Interviewer: A lone tryptophan sits among the helices of this site, on a DUF4296 domain-containing protein from unclassified Ignavibacteria. The target sequence is: MIIKHFYSTFKLIFLVFTLYFSFGCNQNKIIEEEKFVKIYTDIIIAKETISGITLSSDTVLQRVLVKHNVSIEDYKATIQYYNQDSERWEKFFAKAIANLEKKRKKSAK

The starting design, a 66-residue minibinder, is: QSEKALDKAIKAMEKPKKIFSSIGGGGNTLQKAIKIAEKELENGEEDEEEVEEYLESFYILQQFNN

Here is the predicted structure of the unmutated complex.
């Protein structure tokens, strides 16, 4: 009888701790530059391919994030990190252009 | 992926690169870049279609910042 109450209590405490750990440990990661560039260029290409009116921007973003196994929270945290320094954004767009130009050149062959 | 979509994507990034190279200081650099682009559109000094294209690319980055 007493052991049964302790088991139920430990089970509940473990469940609450597990739920708390899942909710309370929300540390966002800064996406590596190459991957962040790839994600963004995939979004832009997808929007230009679809011609804008058939899918929402949220839908396109969600699909690309799933493809790269990246959370929306990590995406947002990365943008805020890049917002701190315009040189970060400059390098980001320079790399995006270089990657897309390489892809265009490869397609032309 | 179509060659047309790829060409548009490249176009959408060339002006942002230049804008960010000209911005000094830190903090809210994407918002500063958007403000510059919106001012260029308002002033009519740039092709409206071209400005709207790269402005949309900025909004994609900002739409989940709120």

What are we judging it by?

Designer: Structures and outcomes alike are computed rather than measured, and each effect reflects how a modelled complex is rated. That tryptophan is the target's W89. The binder meets the site with its first and third helices and a glycine-rich loop leading into its second. Each round makes substitutions in the binder and is compared with the running best.

Interviewer: What happens with L30->R and E53->W?

Designer: Predicted binding is much weaker. L30, in the second helix, had a backbone hydrogen bond to the target's N83, while E53, in the third, sat near the like-charged target E48. The variant cannot be placed reliably, so its contacts offer no explanation.

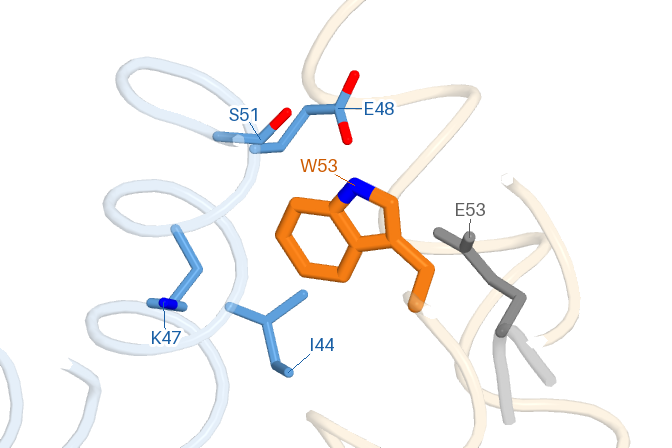
E53->W near target I44, K47 and E48, with the old side chain gray, the new one orange and target residues blue. Throughout, dashed lines are the polar contacts of just the one model drawn; the text follows the consensus of the predictions, so the two can differ.

Interviewer: And A9->Q, G27->A and L30->Q?

Designer: That comes out behind in the prediction. In the first helix, Q9 reaches further than alanine, packing on target I44 and hydrogen bonding to E48. But positions 27 and 30 lose their backbone hydrogen bonds to target Q84 and N83, which may outweigh that gain.

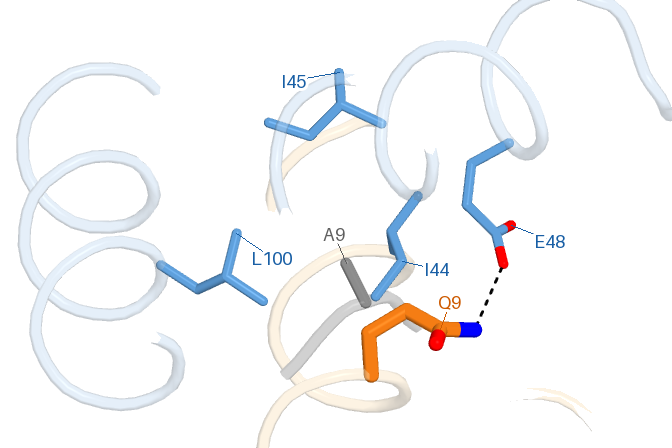
A9->Q beside target I44, I45, E48 and L100.

Interviewer: How about F20->Q with F64->G?

Designer: It is a far poorer predicted binder, with no dependable bound arrangement. F20, in the first helix, lay against target S86, W89, E90 and F93. F64, in the third, covered target D58, L61, I72 and K76. Removing both rings probably leaves too little nonpolar surface to bury.

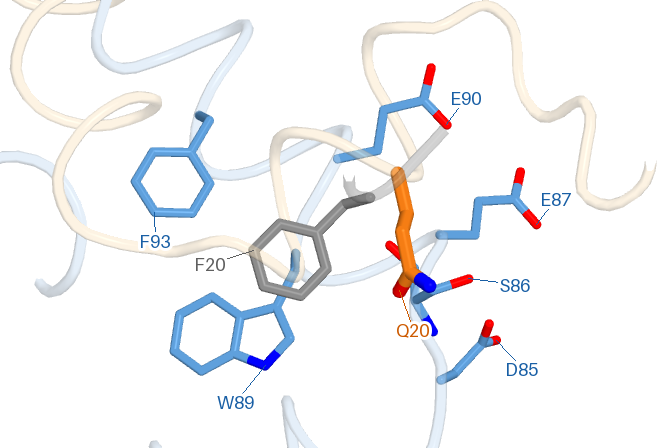
F20->Q near target W89, E90 and F93, with the variant laid onto the earlier pose.

Interviewer: What of M13->I, S21->E and L61->I?

Designer: Predicted affinity is lower. M13 stretched from the first helix across a largely hydrophobic patch, and the shorter isoleucine misses target T41 and I44. E21 puts a negative charge beside target E90. Either could hurt. The binder's I61 keeps leucine's partners and adds target I79.

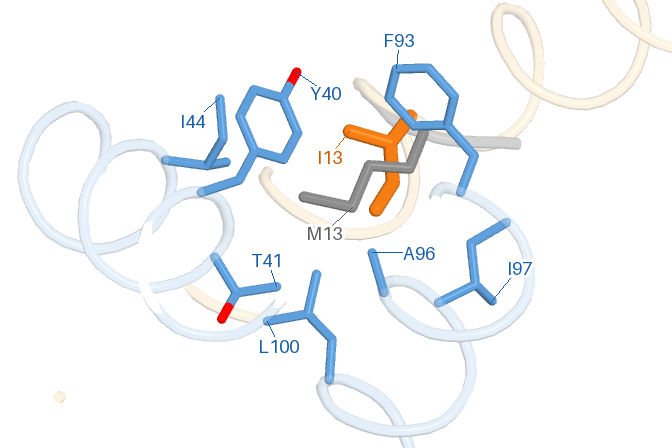
M13->I among target Y40, I44, F93, I97 and L100.

Interviewer: Next, L6->I and E56->N?

Designer: Predicted binding is about the same. Position 6, in the first helix, trades target I45 for L100 and stays against K103 and R104, so either nonpolar shape seems to fit. Position 56 only grazes target K47 in both versions. The starting design remains the running best.

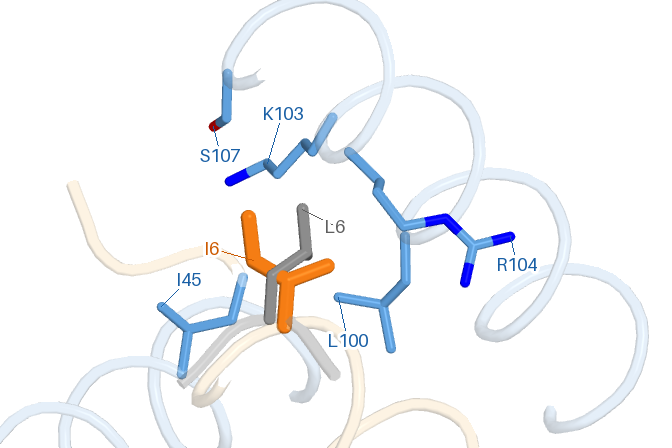
L6->I near target I45, L100, K103 and R104.

Interviewer: What about P16->I, G26->E and F64->Y?

Designer: This comes out ahead in the prediction, and all three carry forward. Y64 keeps a ring against target L61, I72 and K76, adds Y75, and hydrogen bonds to D58. I16 touches target F93 as proline did, and may make a steadier first helix. Loop position 26 still just brushes target Q84. The gain can't be assigned to any one substitution.

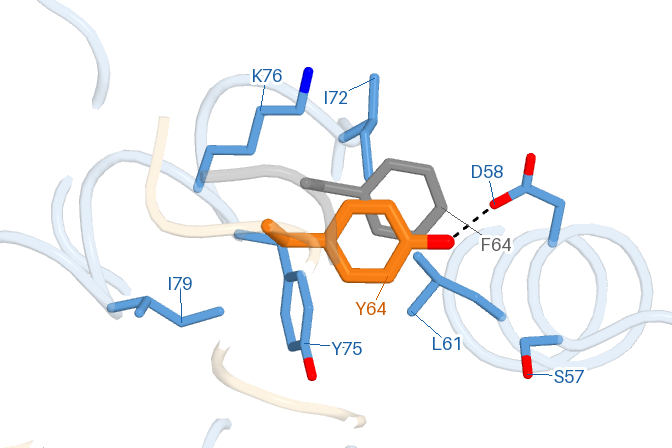
F64->Y with target D58, L61, I72, Y75 and K76.

Interviewer: Then G25->I, N28->H and L61->M?

Designer: Predicted affinity is much lower. In the loop, I25 gains packing on target S86 and H28 a backbone bond to N83, but binder I23, G27 and T29 lose backbone hydrogen bonds to that same stretch. In the third helix, M61 loses leucine's contact with target F93. A rearranged loop and looser packing are both plausible causes.

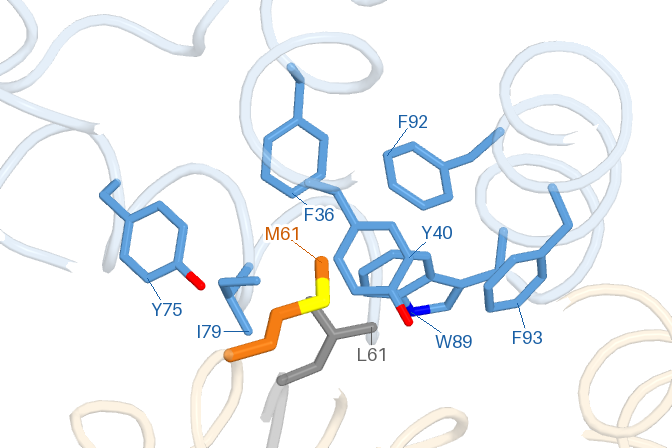
L61->M near target Y40, I79, W89 and F93.

Interviewer: How do F20->W, G27->L and N66->S fare?

Designer: They give a poorer predicted binder, and the pose shifts. W20 keeps target S86 and W89 but leaves E90 and F93 for N83. L27 moves its backbone bond from target Q84 to N83, and the terminal S66 loses the one to Q80. The extra bulk may force the binder to sit differently.

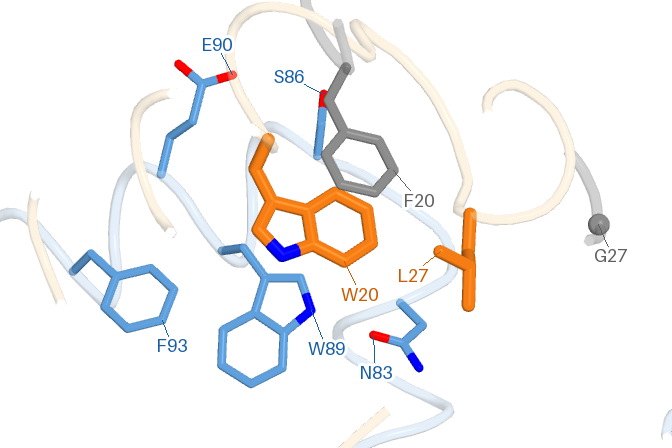
F20->W and G27->L near target N83, W89 and F93, with the old binder laid onto the new pose.

Interviewer: And A5->H, E14->P and T29->Y?

Designer: Predicted binding is far weaker, although H5 adds a hydrogen bond to target E48. P14 loses contact with target I97, and a mid-helix proline can distort the backbone. At the start of the second helix, Y29 gives up threonine's side-chain hydrogen bonds to target N83 and W89, and may be too large there.

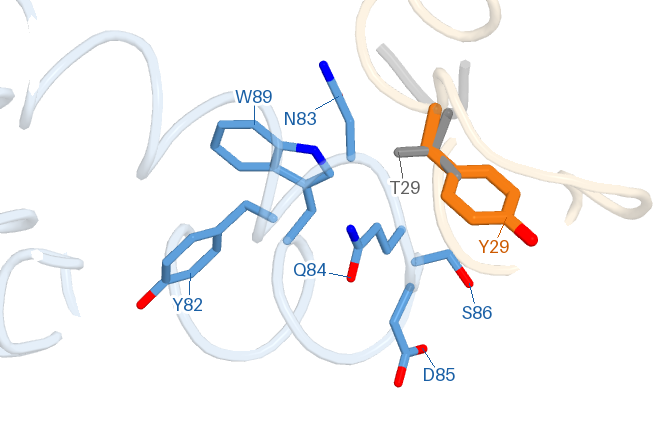
T29->Y beside target N83, Q84, D85, S86 and W89.

Interviewer: What comes of G24->S, E26->Q and G27->L, all in the loop?

Designer: The design falls far behind in the prediction, without a reliable pose. Positions 24 and 26 made only glancing contacts, while G27 bonded to the backbone of target Q84. Glycine allows turns that other residues resist, so the loop may no longer take a suitable shape.

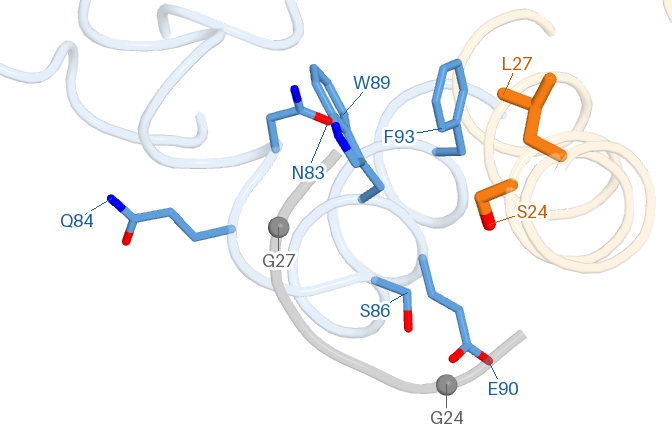
G27->L and G24->S near target N83, Q84 and S86, with the variant laid onto the earlier pose.

Interviewer: What about S57->Y and N65->S?

Designer: Predicted affinity is higher, and the pair joins the running best. In the third helix, the binder's Y57 keeps its backbone bond to target Y40, lays its ring on I44 and hydrogen bonds to E48. Binder K8 also forms a salt bridge with E48. S65 loses a hydrogen bond to target N83, so the tyrosine is the likelier contributor, though it isn't tested alone.

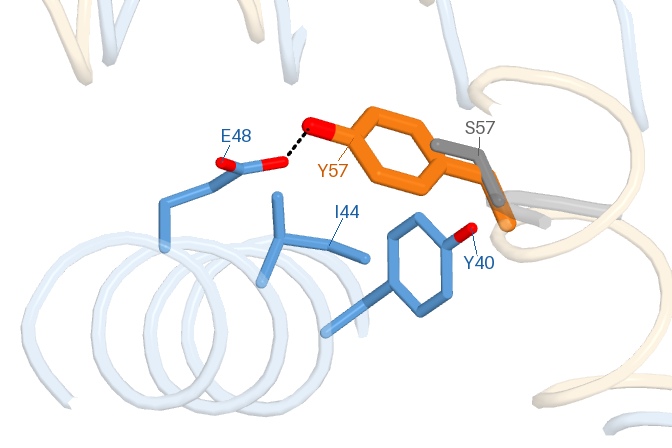
S57->Y with target Y40, I44 and E48.

Interviewer: And E3->V with A9->I?

Designer: That is a better predicted binder, so both stay. These first-helix positions hardly reached the target before. Now V3 packs on target R104, S107 and A108, and I9 on I44, I45 and E48. Both appear to bury more nonpolar surface, including the carbon stems of charged side chains.

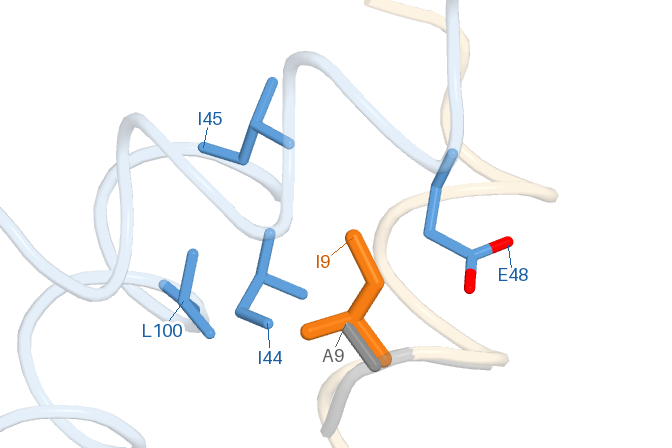
A9->I against target I44, I45 and E48.

Interviewer: How about F20->Q, L30->F and Q63->L?

Designer: Predicted binding is much weaker. Q20 keeps target F93 but loses W89 and E90. F30 reaches W89 while dropping its backbone bond to N83, and L63 makes no lasting contact. A ring at 30 apparently doesn't make up for losing the one at 20.

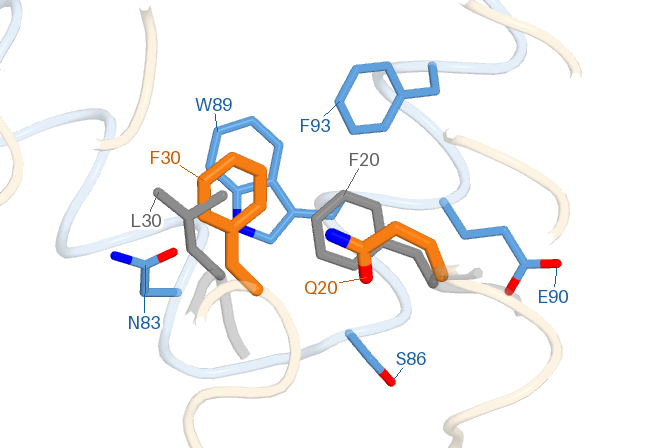
F20->Q and L30->F around target N83, W89 and F93.

Interviewer: What happens with D7->S, S21->K and T29->P?

Designer: The prediction puts this ahead, and all three are kept. S7 swaps a salt bridge to target R104 for a hydrogen bond. K21 packs on target E90 in place of serine's hydrogen bond, bringing an opposite charge. P29 gives up threonine's hydrogen bonds but packs on target N83, S86 and W89, while binder N28 and L30 settle against N83. Proline often suits the start of a helix, so compact packing may matter more here than those bonds.

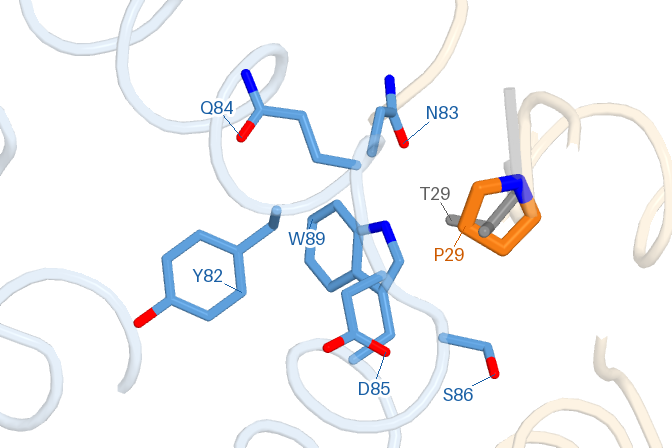
T29->P beside target N83, S86 and W89.

Interviewer: Then E14->D and F20->E?

Designer: Predicted affinity is far lower. The shorter D14 scarcely reaches target I97. E20 still touches target W89 and F93, but loses E90 and the backbone bond to S86. A carboxylate is probably costly against aromatic rings and near another acid.

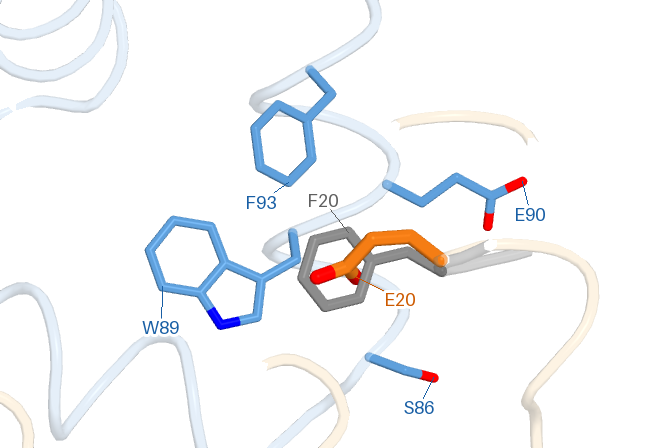
F20->E near target S86, W89, E90 and F93.

Interviewer: What of L6->K, I9->E and I16->E?

Designer: They come out well behind in the prediction. K6 retains only target R104, and E9 only E48, each now beside a like charge. E16 gains a hydrogen bond to target Y40, but binder V3 loses its packing. Charging this nonpolar face seems to loosen the start of the first helix.

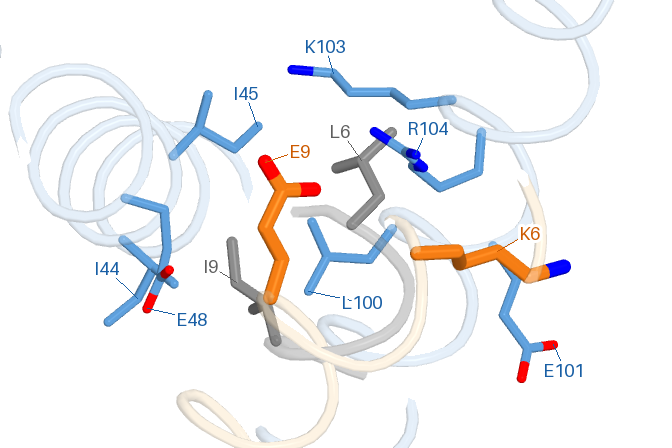
I9->E and L6->K near target I44, I45, E48 and R104.

Interviewer: And S2->D, M13->D and F20->L?

Designer: That is a much poorer predicted binder. D13 hydrogen bonds to target Y40 but loses methionine's packing on I44, F93 and L100, probably a bad trade in a hydrophobic patch. L20 keeps target W89 and F93 but loses S86 and E90. D2 merely skims target T49.

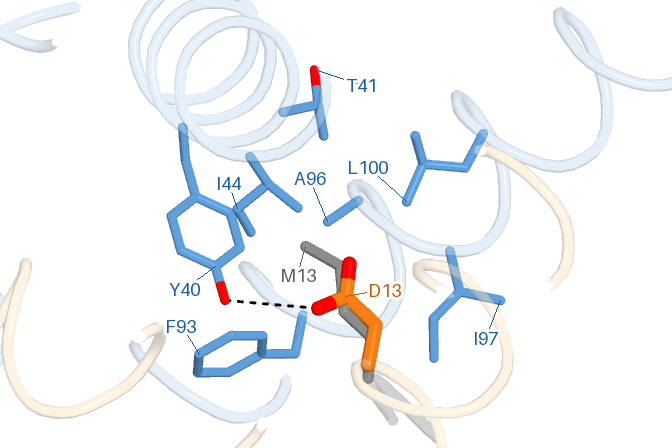
M13->D among target Y40, I44, F93, I97 and L100.

Interviewer: How do I23->T and E53->A fare?

Designer: Predicted affinity is essentially unchanged, so neither is kept. In the loop, T23 loses isoleucine's packing and backbone bond at target S86. A53 removes the like charge near target E48. The effects may cancel, or both may be small.

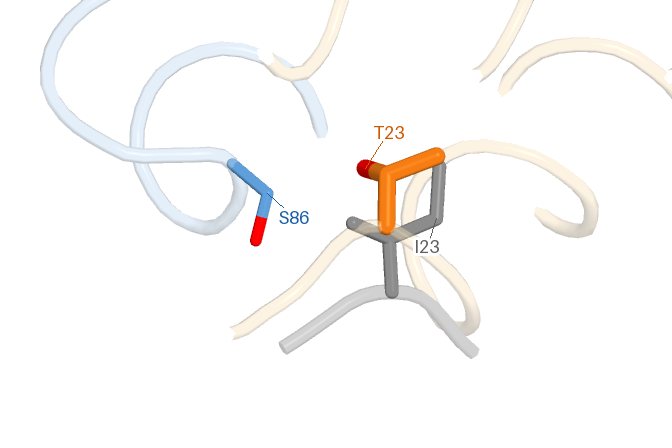
I23->T beside target S86.

Interviewer: Which design is best overall?

Designer: The one combining E3->V, D7->S, A9->I, P16->I, S21->K, G26->E, T29->P, S57->Y, F64->Y and N65->S. Its predicted binding is far stronger than the starting design's, and its interface is modelled with confidence. Its sequence is: QSVKALSKIIKAMEKIKKIFKSIGGEGNPLQKAIKIAEKELENGEEDEEEVEEYLEYFYILQQYSN

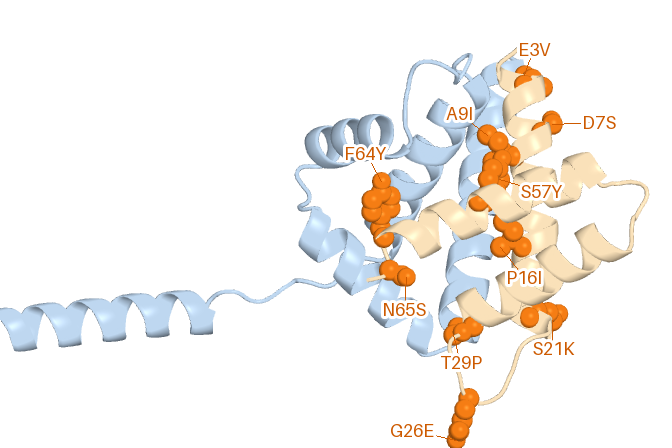
The final complex, target pale blue and binder pale orange, with side chains that differ from the start as orange spheres.

Interviewer: So what does this target want from a binder?

Designer: The predictions favor a nonpolar face on the first helix: V3, L6, I9, I10, M13 and I16, spanning the target from A108 through I44 and L100 to F93. They favor phenylalanine at 20, against target W89 and F93, and a compact proline at 29. On the third helix, they favor leucine at 61 and tyrosines at 57 and 64, which pack while hydrogen bonding to target E48 and D58. Lysines at 8 and 21 complement target E48 and E90.

They disfavor charges at 6, 9, 13, 16 and 20, and replacing the loop glycines at 24, 25 and 27. Every variant that changes F20 or M13 also falls behind in the prediction. Since substitutions always come in groups, these preferences are inferences, but they suggest keeping the hydrophobic patches covered and placing polar groups at their edges.